Scientist: What is the target?

Colleague: A YdhG-like domain-containing protein from a Bacteroidales bacterium, possibly just one domain of it. The binder is a nanobody.

Scientist: I have both sequences, each numbered sequentially, without an antibody scheme.

Target: MKGLDQSKYPIEDIFENQKADNTVRQLLKIFHANLHQEFEKANNVLKSRTHCIGITYLYSPRKAFIYLSVWQNFLSMRFFTGNSHIEGLNKGIWNKKDDNRGSETFIIQNNQSLDHAVIFAMEAHKIASDWSR

Starting nanobody: QVQLVETGGGLVQAGGSLRLSCAASGNDLSDSVRGWFRQAPGKQRELVAAIAFIGITDYADSVKGRFTISRDNTKGSVYLQMNSLKPEDTAVYYCAAENPDIGSDDLLYWGRGTQVTVSS

Predicted starting complex, target first:
């Protein structure tokens, strides 16, 4: 399944495709809204693409800083952090064939992990935005 | 590129057991969620089981207590032990893995599937 235009796949369609439970549905809606709010506070616009099983968050038109996948009882996140580490994220594993060794992962299962994930997303966006320095 | 290959499907009598295996090649998937989905004819594909990189598991209600997902990160393999099989478990079973690669449009890699048929 390939990524699709956000206008073709609203977030509600992800829930049906993945049979997400009610907790996960609420967590994703809140995470998505809260991240948009944090971007607004910072005078930024959050860009994203909705897929049939999750959301890609973008720091530039074709470049992601987050993959978010929806599962039935949790949300799975991959943050593309380059050579930086965000305290609280699970560090990636080196692989000579893996060209994204600068990513870290996190699971959202409840409101506490959701609140942490919003903070981590803002940090990851700063890192990704600074890669060309 | 990641390639996922399922093995272990086949025909089994109701009440029997099968063990599915999913081999991965191309990338290290140790920090990716791995899962099994199934699709019966005329039905939507549904999650069967998932296993996260930190040990969290998830099972469809219809298989809880009968199916067990496990992973071996040393081999890059994922397994689905299916016990007490019922005719309604008949489907093509697909393994899936979160895509760790930046720049791809796909969030998951999918295997080609393996047929499981449970006769009454």
């Amino acid at each position: 399944m390939k990524g699709l235009d956000q206008s073709k796949y609203p977030i509600e369609d992800i829930f049906e495709n993945q049979k997400a439970d009610n907790t996960v549905r609420q967590l994703l809606k809140i995470f998505h809204a809260n991240l948009h709010q944090e971007f607004e506070k910072a005078n930024n616009v959050l860009k994203s693409r909705t897929h049939c099983i999750g959301i890609t968050y973008l720091y530039s038109p074709r470049k992601a800083f987050i993959y978010l996948s929806v599962w039935q009882n949790f949300l799975s996140m991959r943050f593309f952090t380059g050579n930086s580490h965000i305290e609280g994220l699970n560090k990636g594993i080196w692989n000579k064939k893996d060209d994204n060794r600068g990513s870290e992962t996190f699971i959202i299962q409840n409101n506490q992990s959701l609140d942490h994930a919003v903070i981590f997303a803002m940090e990851a966006h700063k890192i990704a935005s600074d890669w060309s320095r | 590129q990641v390639q996922l290959v399922e093995t272990g499907g086949g025909l089994v009598q109701a009440g029997g057991s099968l063990r599915l295996s999913c081999a991965a090649s191309g990338n290290d998937l140790s920090d990716s969620v791995r899962g099994w989905f199934r699709q019966a004819p005329g039905k939507q594909r549904e999650l069967v089981a998932a296993i996260a990189f930190i040990g969290i598991t998830d099972y469809a209600d219809s298989v809880k207590g009968r199916f067990t997902i496990s992973r071996d990160n040393t081999k890059g393999s994922v397994y689905l032990q299916m016990n007490s099989l019922k005719p309604e478990d008949t489907a093509v079973y697909y393994c899936a893995a979160e895509n760790p690669d930046i720049g791809s449009d796909d969030l998951l890699y999918w295997g080609r599937g393996t047929q499981v048929t449970v006769s009454s």

Where is the site?

Colleague: It spans the target's strands, including Tyr67, Arg78 and Ile107, and neighbouring loops, notably Trp71 to Phe74. All three CDRs and some framework touch it. Every structure and binding effect we discuss is a computed prediction, not a measurement.

Scientist: The first step is I56M, in CDR2. What happens?

Colleague: Predicted affinity holds about level. Ile56 lies against the target's Phe74, Ile107 and Gln109, and methionine keeps all but Ile107. Binder Phe53 also leaves target Phe106. Another long hydrophobic side chain seems adequate, but the starting nanobody remains the working design.

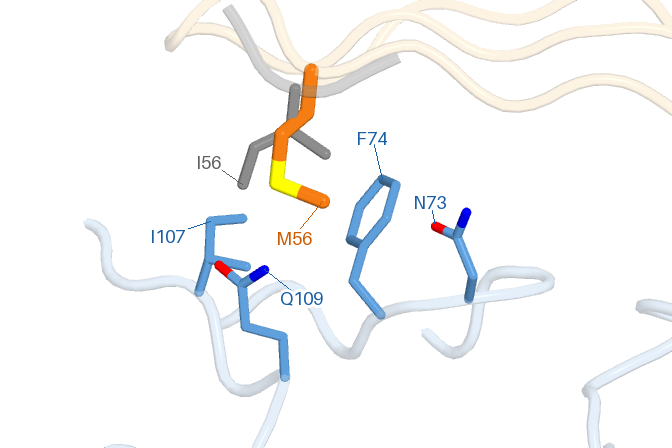
I56M beside target Phe74, Ile107 and Gln109, with the old side chain gray, the new one orange and the target's residues blue. Only one of the repeated predictions is pictured each time, with dashes for its possible hydrogen bonds; a bond that most other predictions lack is treated as absent in the text.

Scientist: And D106E, in CDR3?

Colleague: Computed binding hardly moves, so it isn't kept. Neither aspartate nor the longer glutamate holds a lasting target contact, and the charge is unchanged.

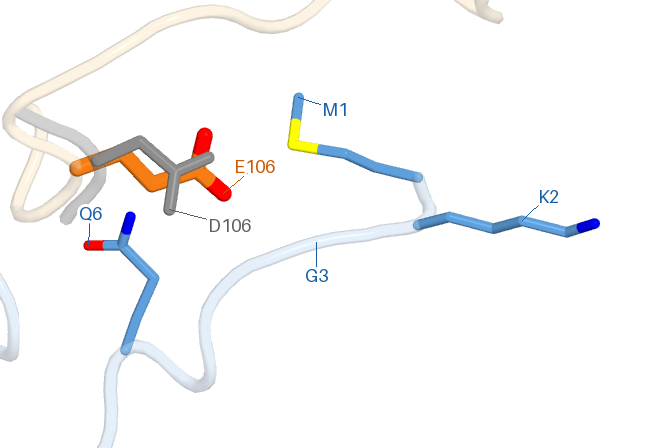
D106E with target Met1, Lys2, Gly3 and Gln6.

Scientist: What about I56T?

Colleague: That is expected to be a weaker binder, and is dropped. Threonine reaches only the target's Phe74, giving up Ile107 and Gln109, and binder Asp58 loses a hydrogen bond to target Gln72. Given methionine's result, threonine is probably too short or too polar for this patch.

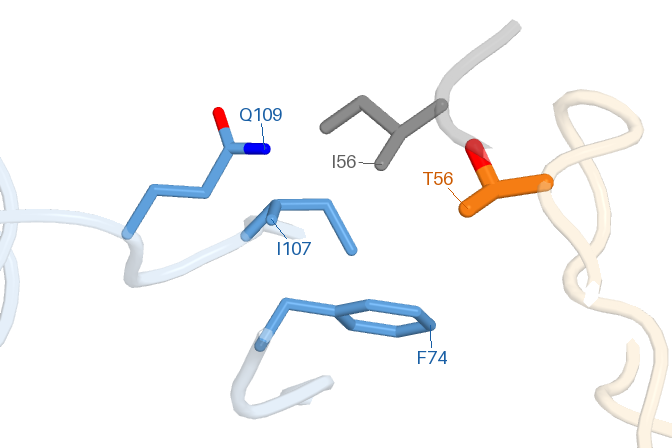
I56T near target Phe74, Ile107 and Gln109.

Scientist: Next, D58I in CDR2 with P100D in CDR3?

Colleague: Predicted affinity falls sharply, and both are discarded. Asp58 hydrogen-bonds to the target's Gln72 and Asn73, while Pro100 only grazes the target around Arg78 and Phe80. The variant has no reliable pose, so its contacts can't be read. A branched hydrophobe may suit that polar loop poorly, or losing proline may loosen CDR3; we can't tell which matters.

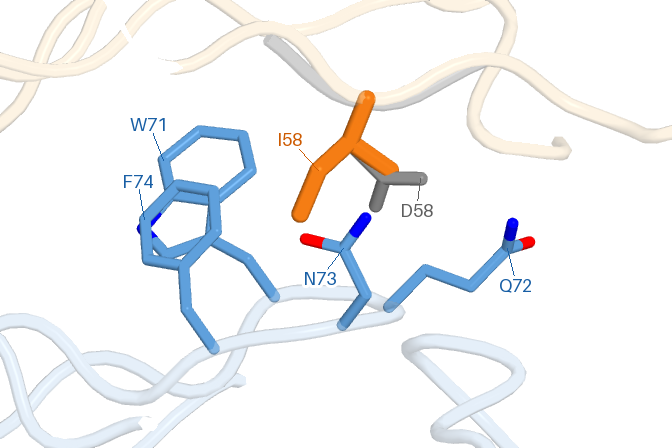
D58I beside target Trp71, Gln72, Asn73 and Phe74, with the variant laid onto the earlier design's pose.

Scientist: How does S30D, in CDR1, fare?

Colleague: It is predicted to destabilize the complex greatly, so serine stays. Ser30 just brushes target Ile93, and aspartate makes no stable contact. Nearby, binder Asp28 leaves Ile93 and binder Asp31 loses its backbone hydrogen bond to target Arg78. Another negative charge between those two aspartates may distort the loop.

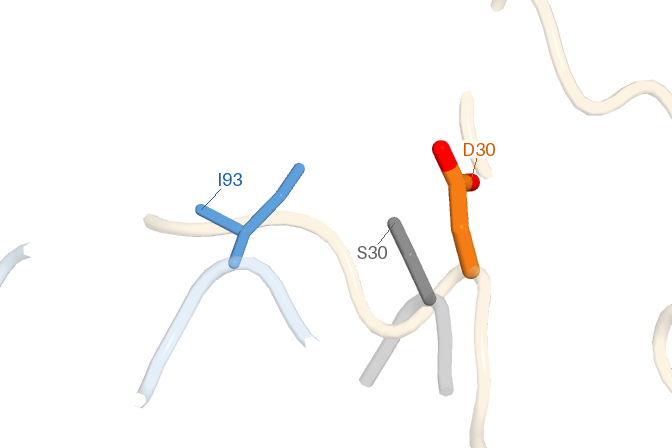
S30D with target Ile93.

Scientist: Suppose we combine R34M in CDR1 and G103S in CDR3?

Colleague: Predicted affinity is essentially unchanged, and neither is adopted. Position 34 has no persistent target contact either way. Gly103's backbone hydrogen bond to target Tyr67 gives way to a faint touch between serine and target Lys96. Binder Asp101 and Ile102 gain contacts with target Trp94 and Arg101, respectively, which may compensate.

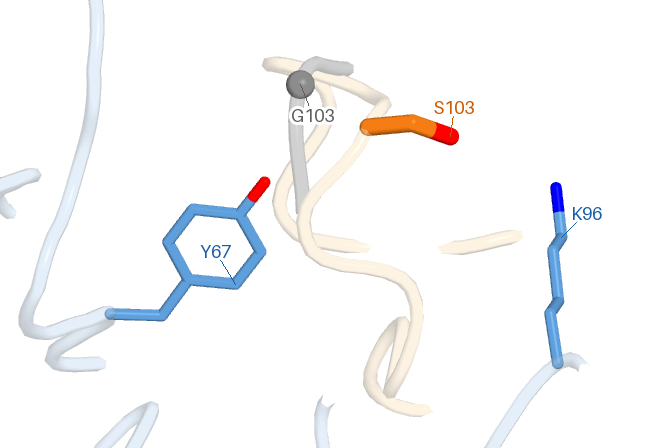
G103S with target Tyr67 and Lys96.

Scientist: And N99Q with D106G, both in CDR3?

Colleague: Computed binding goes down, so the working design stands. Asn99 skims the target's Tyr67 and Arg78, glutamine only Tyr67. Gly106 comes just within reach of the target's His51, Cys52 and Tyr67, while binder Asp58 loses a hydrogen bond to target Gln72. Glycine might make the loop too flexible, but these contacts single out neither mutation.

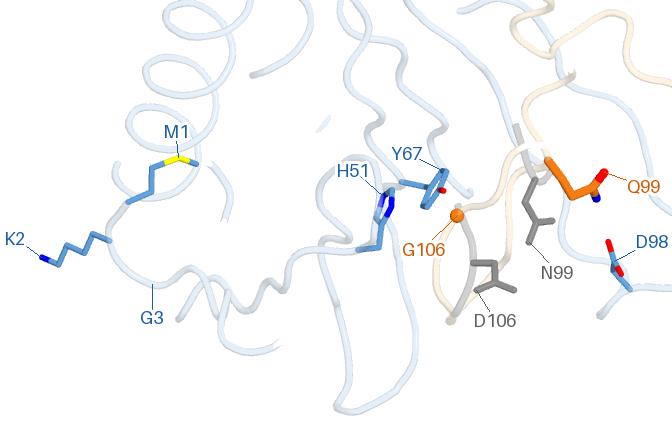
D106G and N99Q, with target residues including His51, Tyr67 and Asp98.

Scientist: What do E98H and L107Y do in that loop?

Colleague: The pair is expected to give a far weaker binder and is set aside. Glu98 hydrogen-bonds to the target's Trp71 and Ser76, and Leu107 nestles against its His51, Ile53, Gly54 and Tyr67. No trustworthy pose emerges afterwards. Losing the carboxylate or crowding the leucine's site could each be responsible.

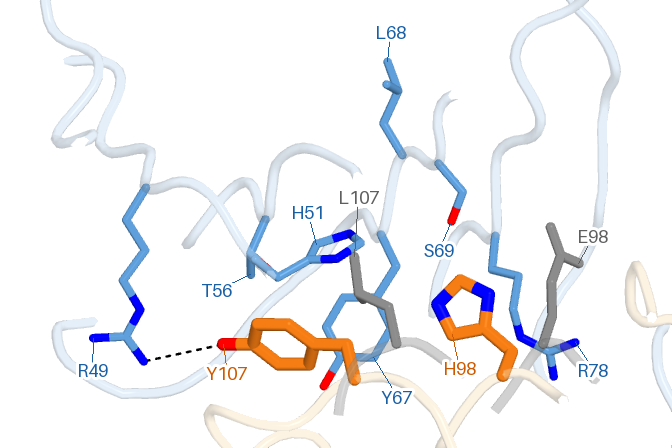
L107Y and E98H, with target residues including His51, Tyr67, Ser69 and Arg78.

Scientist: Then D105V with L107W, also in CDR3?

Colleague: Predicted affinity falls steeply, and we keep neither. Asp105 has a salt bridge to target Arg49 and a backbone hydrogen bond to target His51; valine has neither. Tryptophan retains leucine's partners and adds target Ser69. The lost charge pair is a plausible cause, but so is the ring's bulk, since neither mutation appears alone.

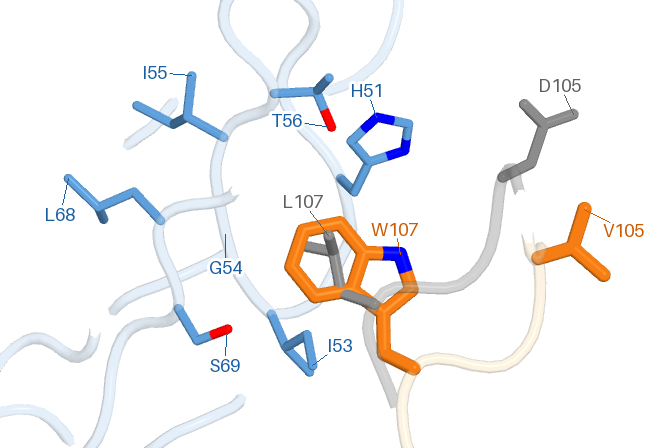
L107W and D105V, with target residues including His51, Ile53, Gly54 and Ser69.

Scientist: What about I102Y, in the middle of CDR3?

Colleague: Computed binding stays much the same, so isoleucine remains. It rests on the target's Phe80 and Trp131. Tyrosine keeps Phe80, trades Trp131 for target Arg101 and hydrogen-bonds to the target's Tyr59. There appears to be room for a ring, without a net benefit.

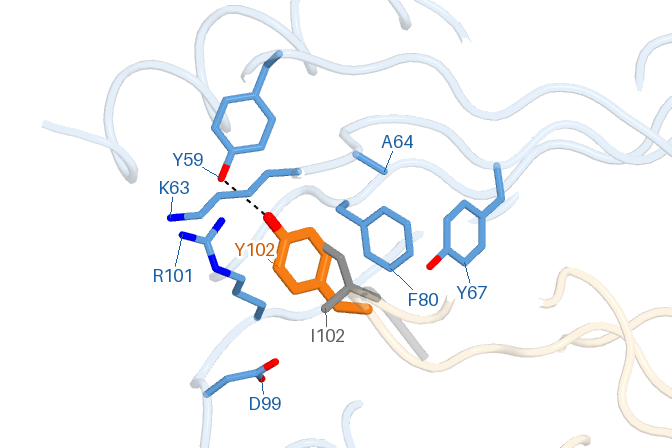
I102Y, with target residues including Tyr59, Phe80 and Arg101.

Scientist: Now S32Y in CDR1 together with I56G?

Colleague: They are predicted to destabilize the complex severely and aren't carried forward. Tyr32 keeps serine's hydrogen bond to target Arg78 and also leans on it, but Gly56 loses all of isoleucine's contacts. The nanobody shifts, with its Val33 leaving target Phe74 and its Phe37 leaving target Trp71. That fits a need for bulk at 56, as threonine suggests, though the tyrosine may contribute.

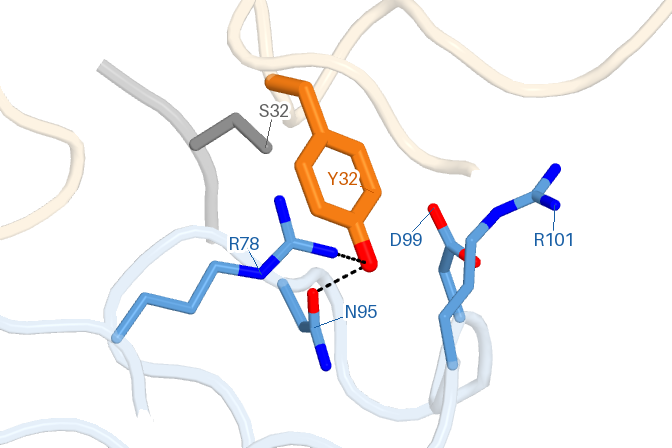
S32Y, with target residues including Arg78 and Arg101, and the old binder laid onto the new pose.

Scientist: And A50I in CDR2 with D106V?

Colleague: Computed binding goes down a long way, so both are left out. Ala50 sits against target Trp71, and isoleucine reaches target Phe74 too. Valine at 106, like aspartate, makes no lasting contact. The pose moves, and binder Phe37 comes off Trp71. Isoleucine may wedge the surfaces apart, or CDR3 may prefer an acidic residue at 106.

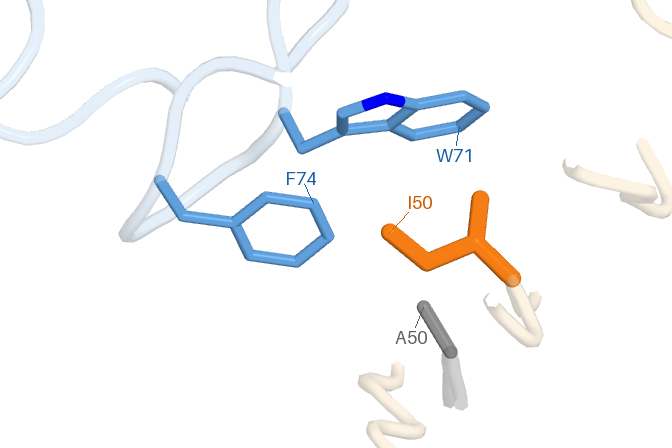
A50I beside target Trp71 and Phe74.

Scientist: What does I54A do in CDR2?

Colleague: Predicted affinity barely changes, and the working design stays put. Ile54 touches target Ile107 and alanine doesn't, so that contact seems dispensable, perhaps because binder Phe53 and Ile56 also cover that residue.

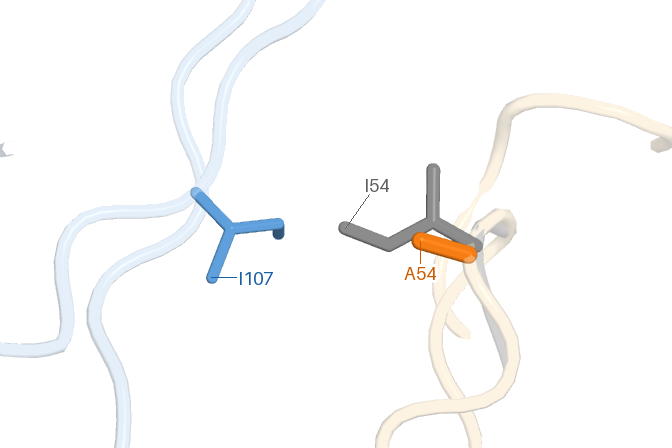
I54A with target Ile107.

Scientist: How about D58G?

Colleague: Predicted affinity rises, and this becomes the working design. Glycine gives up aspartate's hydrogen bonds to the target's Gln72 and Asn73 and only grazes them. However, binder Thr57 gains a backbone hydrogen bond to Asn73, Phe37 reaches target Gln18 and Ile102 meets target Phe65, although binder Asp101 loses its bond to target Tyr67. Removing the side chain may let the surfaces settle together, which would also fit the poor result for the pair containing D58I.

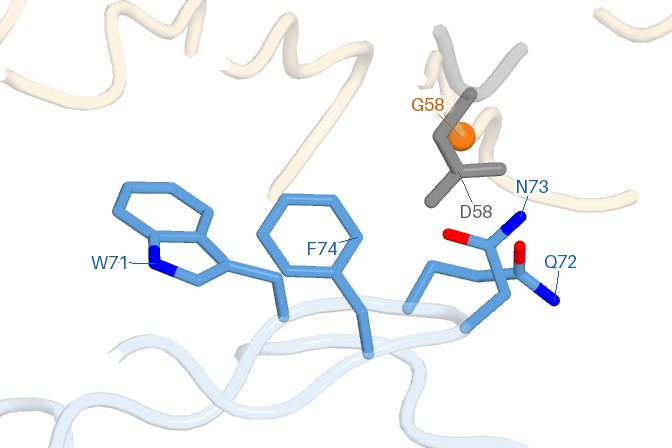
D58G beside target Trp71, Gln72, Asn73 and Phe74.

Scientist: On that background, A52S in CDR2 and L108M in CDR3?

Colleague: Together they are predicted to stabilize the complex, and both join the working design. Serine keeps alanine's contact with target Phe74. Leu108 by now touches only target Ile53, whereas methionine spans the target's Cys52, Ile53 and Trp71. Binder Asp31 gains target Ile93, while Ser32 loses its bond to target Arg78 and Ile102 leaves target Phe65. Methionine's flexible reach could explain the gain, but the credit belongs to the pair.

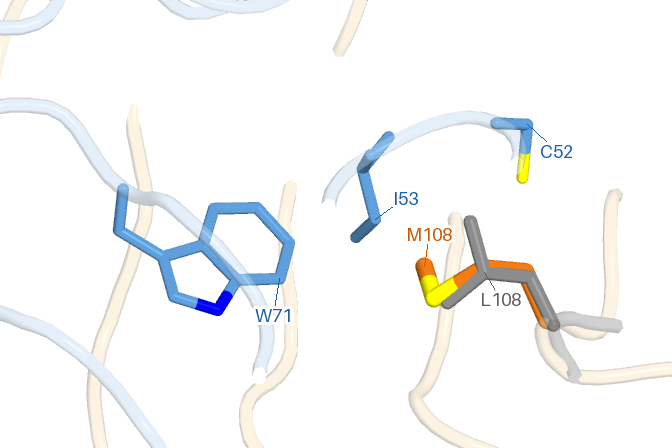
L108M with target Cys52, Ile53 and Trp71.

Scientist: And F53V, in CDR2?

Colleague: Computed binding goes down, so phenylalanine stays. Its ring lies across the target's Thr105, Phe106 and Ile107, while valine reaches only Ile107. Binder Glu98 gains a hydrogen bond to target Ser69, apparently too little to replace the broad cover of that strand.

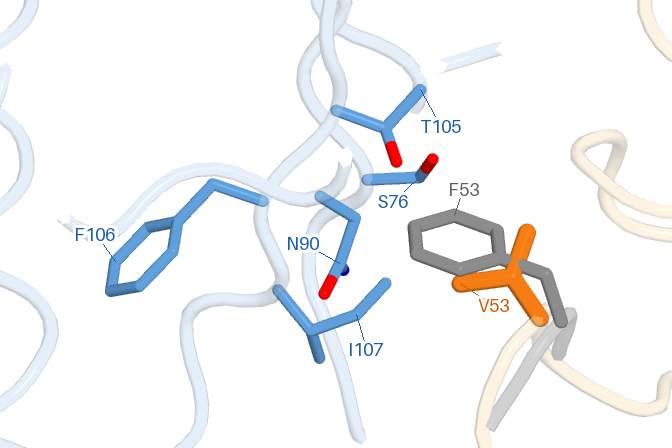
F53V, with target residues including Thr105, Phe106 and Ile107.

Scientist: Which design comes out best overall?

Colleague: The one carrying D58G, A52S and L108M. It is expected to be a much stronger binder than the start, and its interface is confidently predicted.

Final nanobody: QVQLVETGGGLVQAGGSLRLSCAASGNDLSDSVRGWFRQAPGKQRELVAAISFIGITGYADSVKGRFTISRDNTKGSVYLQMNSLKPEDTAVYYCAAENPDIGSDDLMYWGRGTQVTVSS

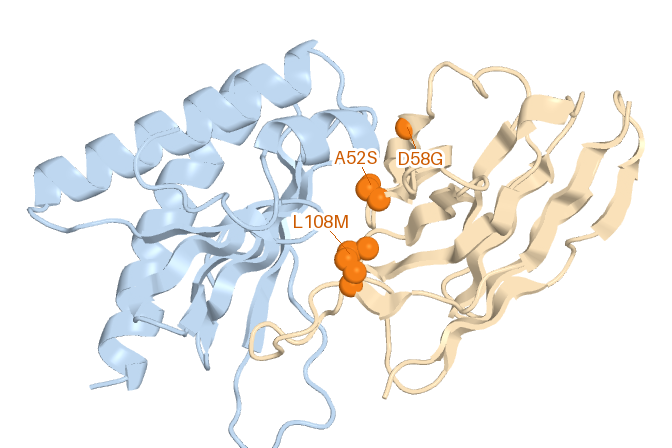
The whole final complex, with the target pale blue, the binder pale orange and side chains that differ from the start as orange spheres.

Scientist: So what does this target want from a binder?

Colleague: The predictions favor close, mostly hydrophobic cover of its Trp71 and Phe74, supplied by binder Val33, Phe37, Leu47, Ala50, Ser52 and Met108. They favor a broad ring at binder position 53, a long hydrophobe at 56 and glycine at 58, where backbone hydrogen bonds from neighbouring Thr57 and Tyr59 hold the target's loop. Binder Ile102 and Leu107 both lie against target Tyr67.

The final model's polar anchors include binder Asp31 with target Arg78, Glu98 with target Trp71 and Ser76, Asp101 with target Arg101, and framework Glu46 with target Lys19. Binder positions 54 and 102 look more tolerant of change.

The predictions argue against aspartate at binder position 30 and against shrinking 53 or 56. Less certainly, since these come from paired mutations, they discourage bulk at 50 and 58, aromatics at 107, and removing the acidic side chains at 98, 105 or 106.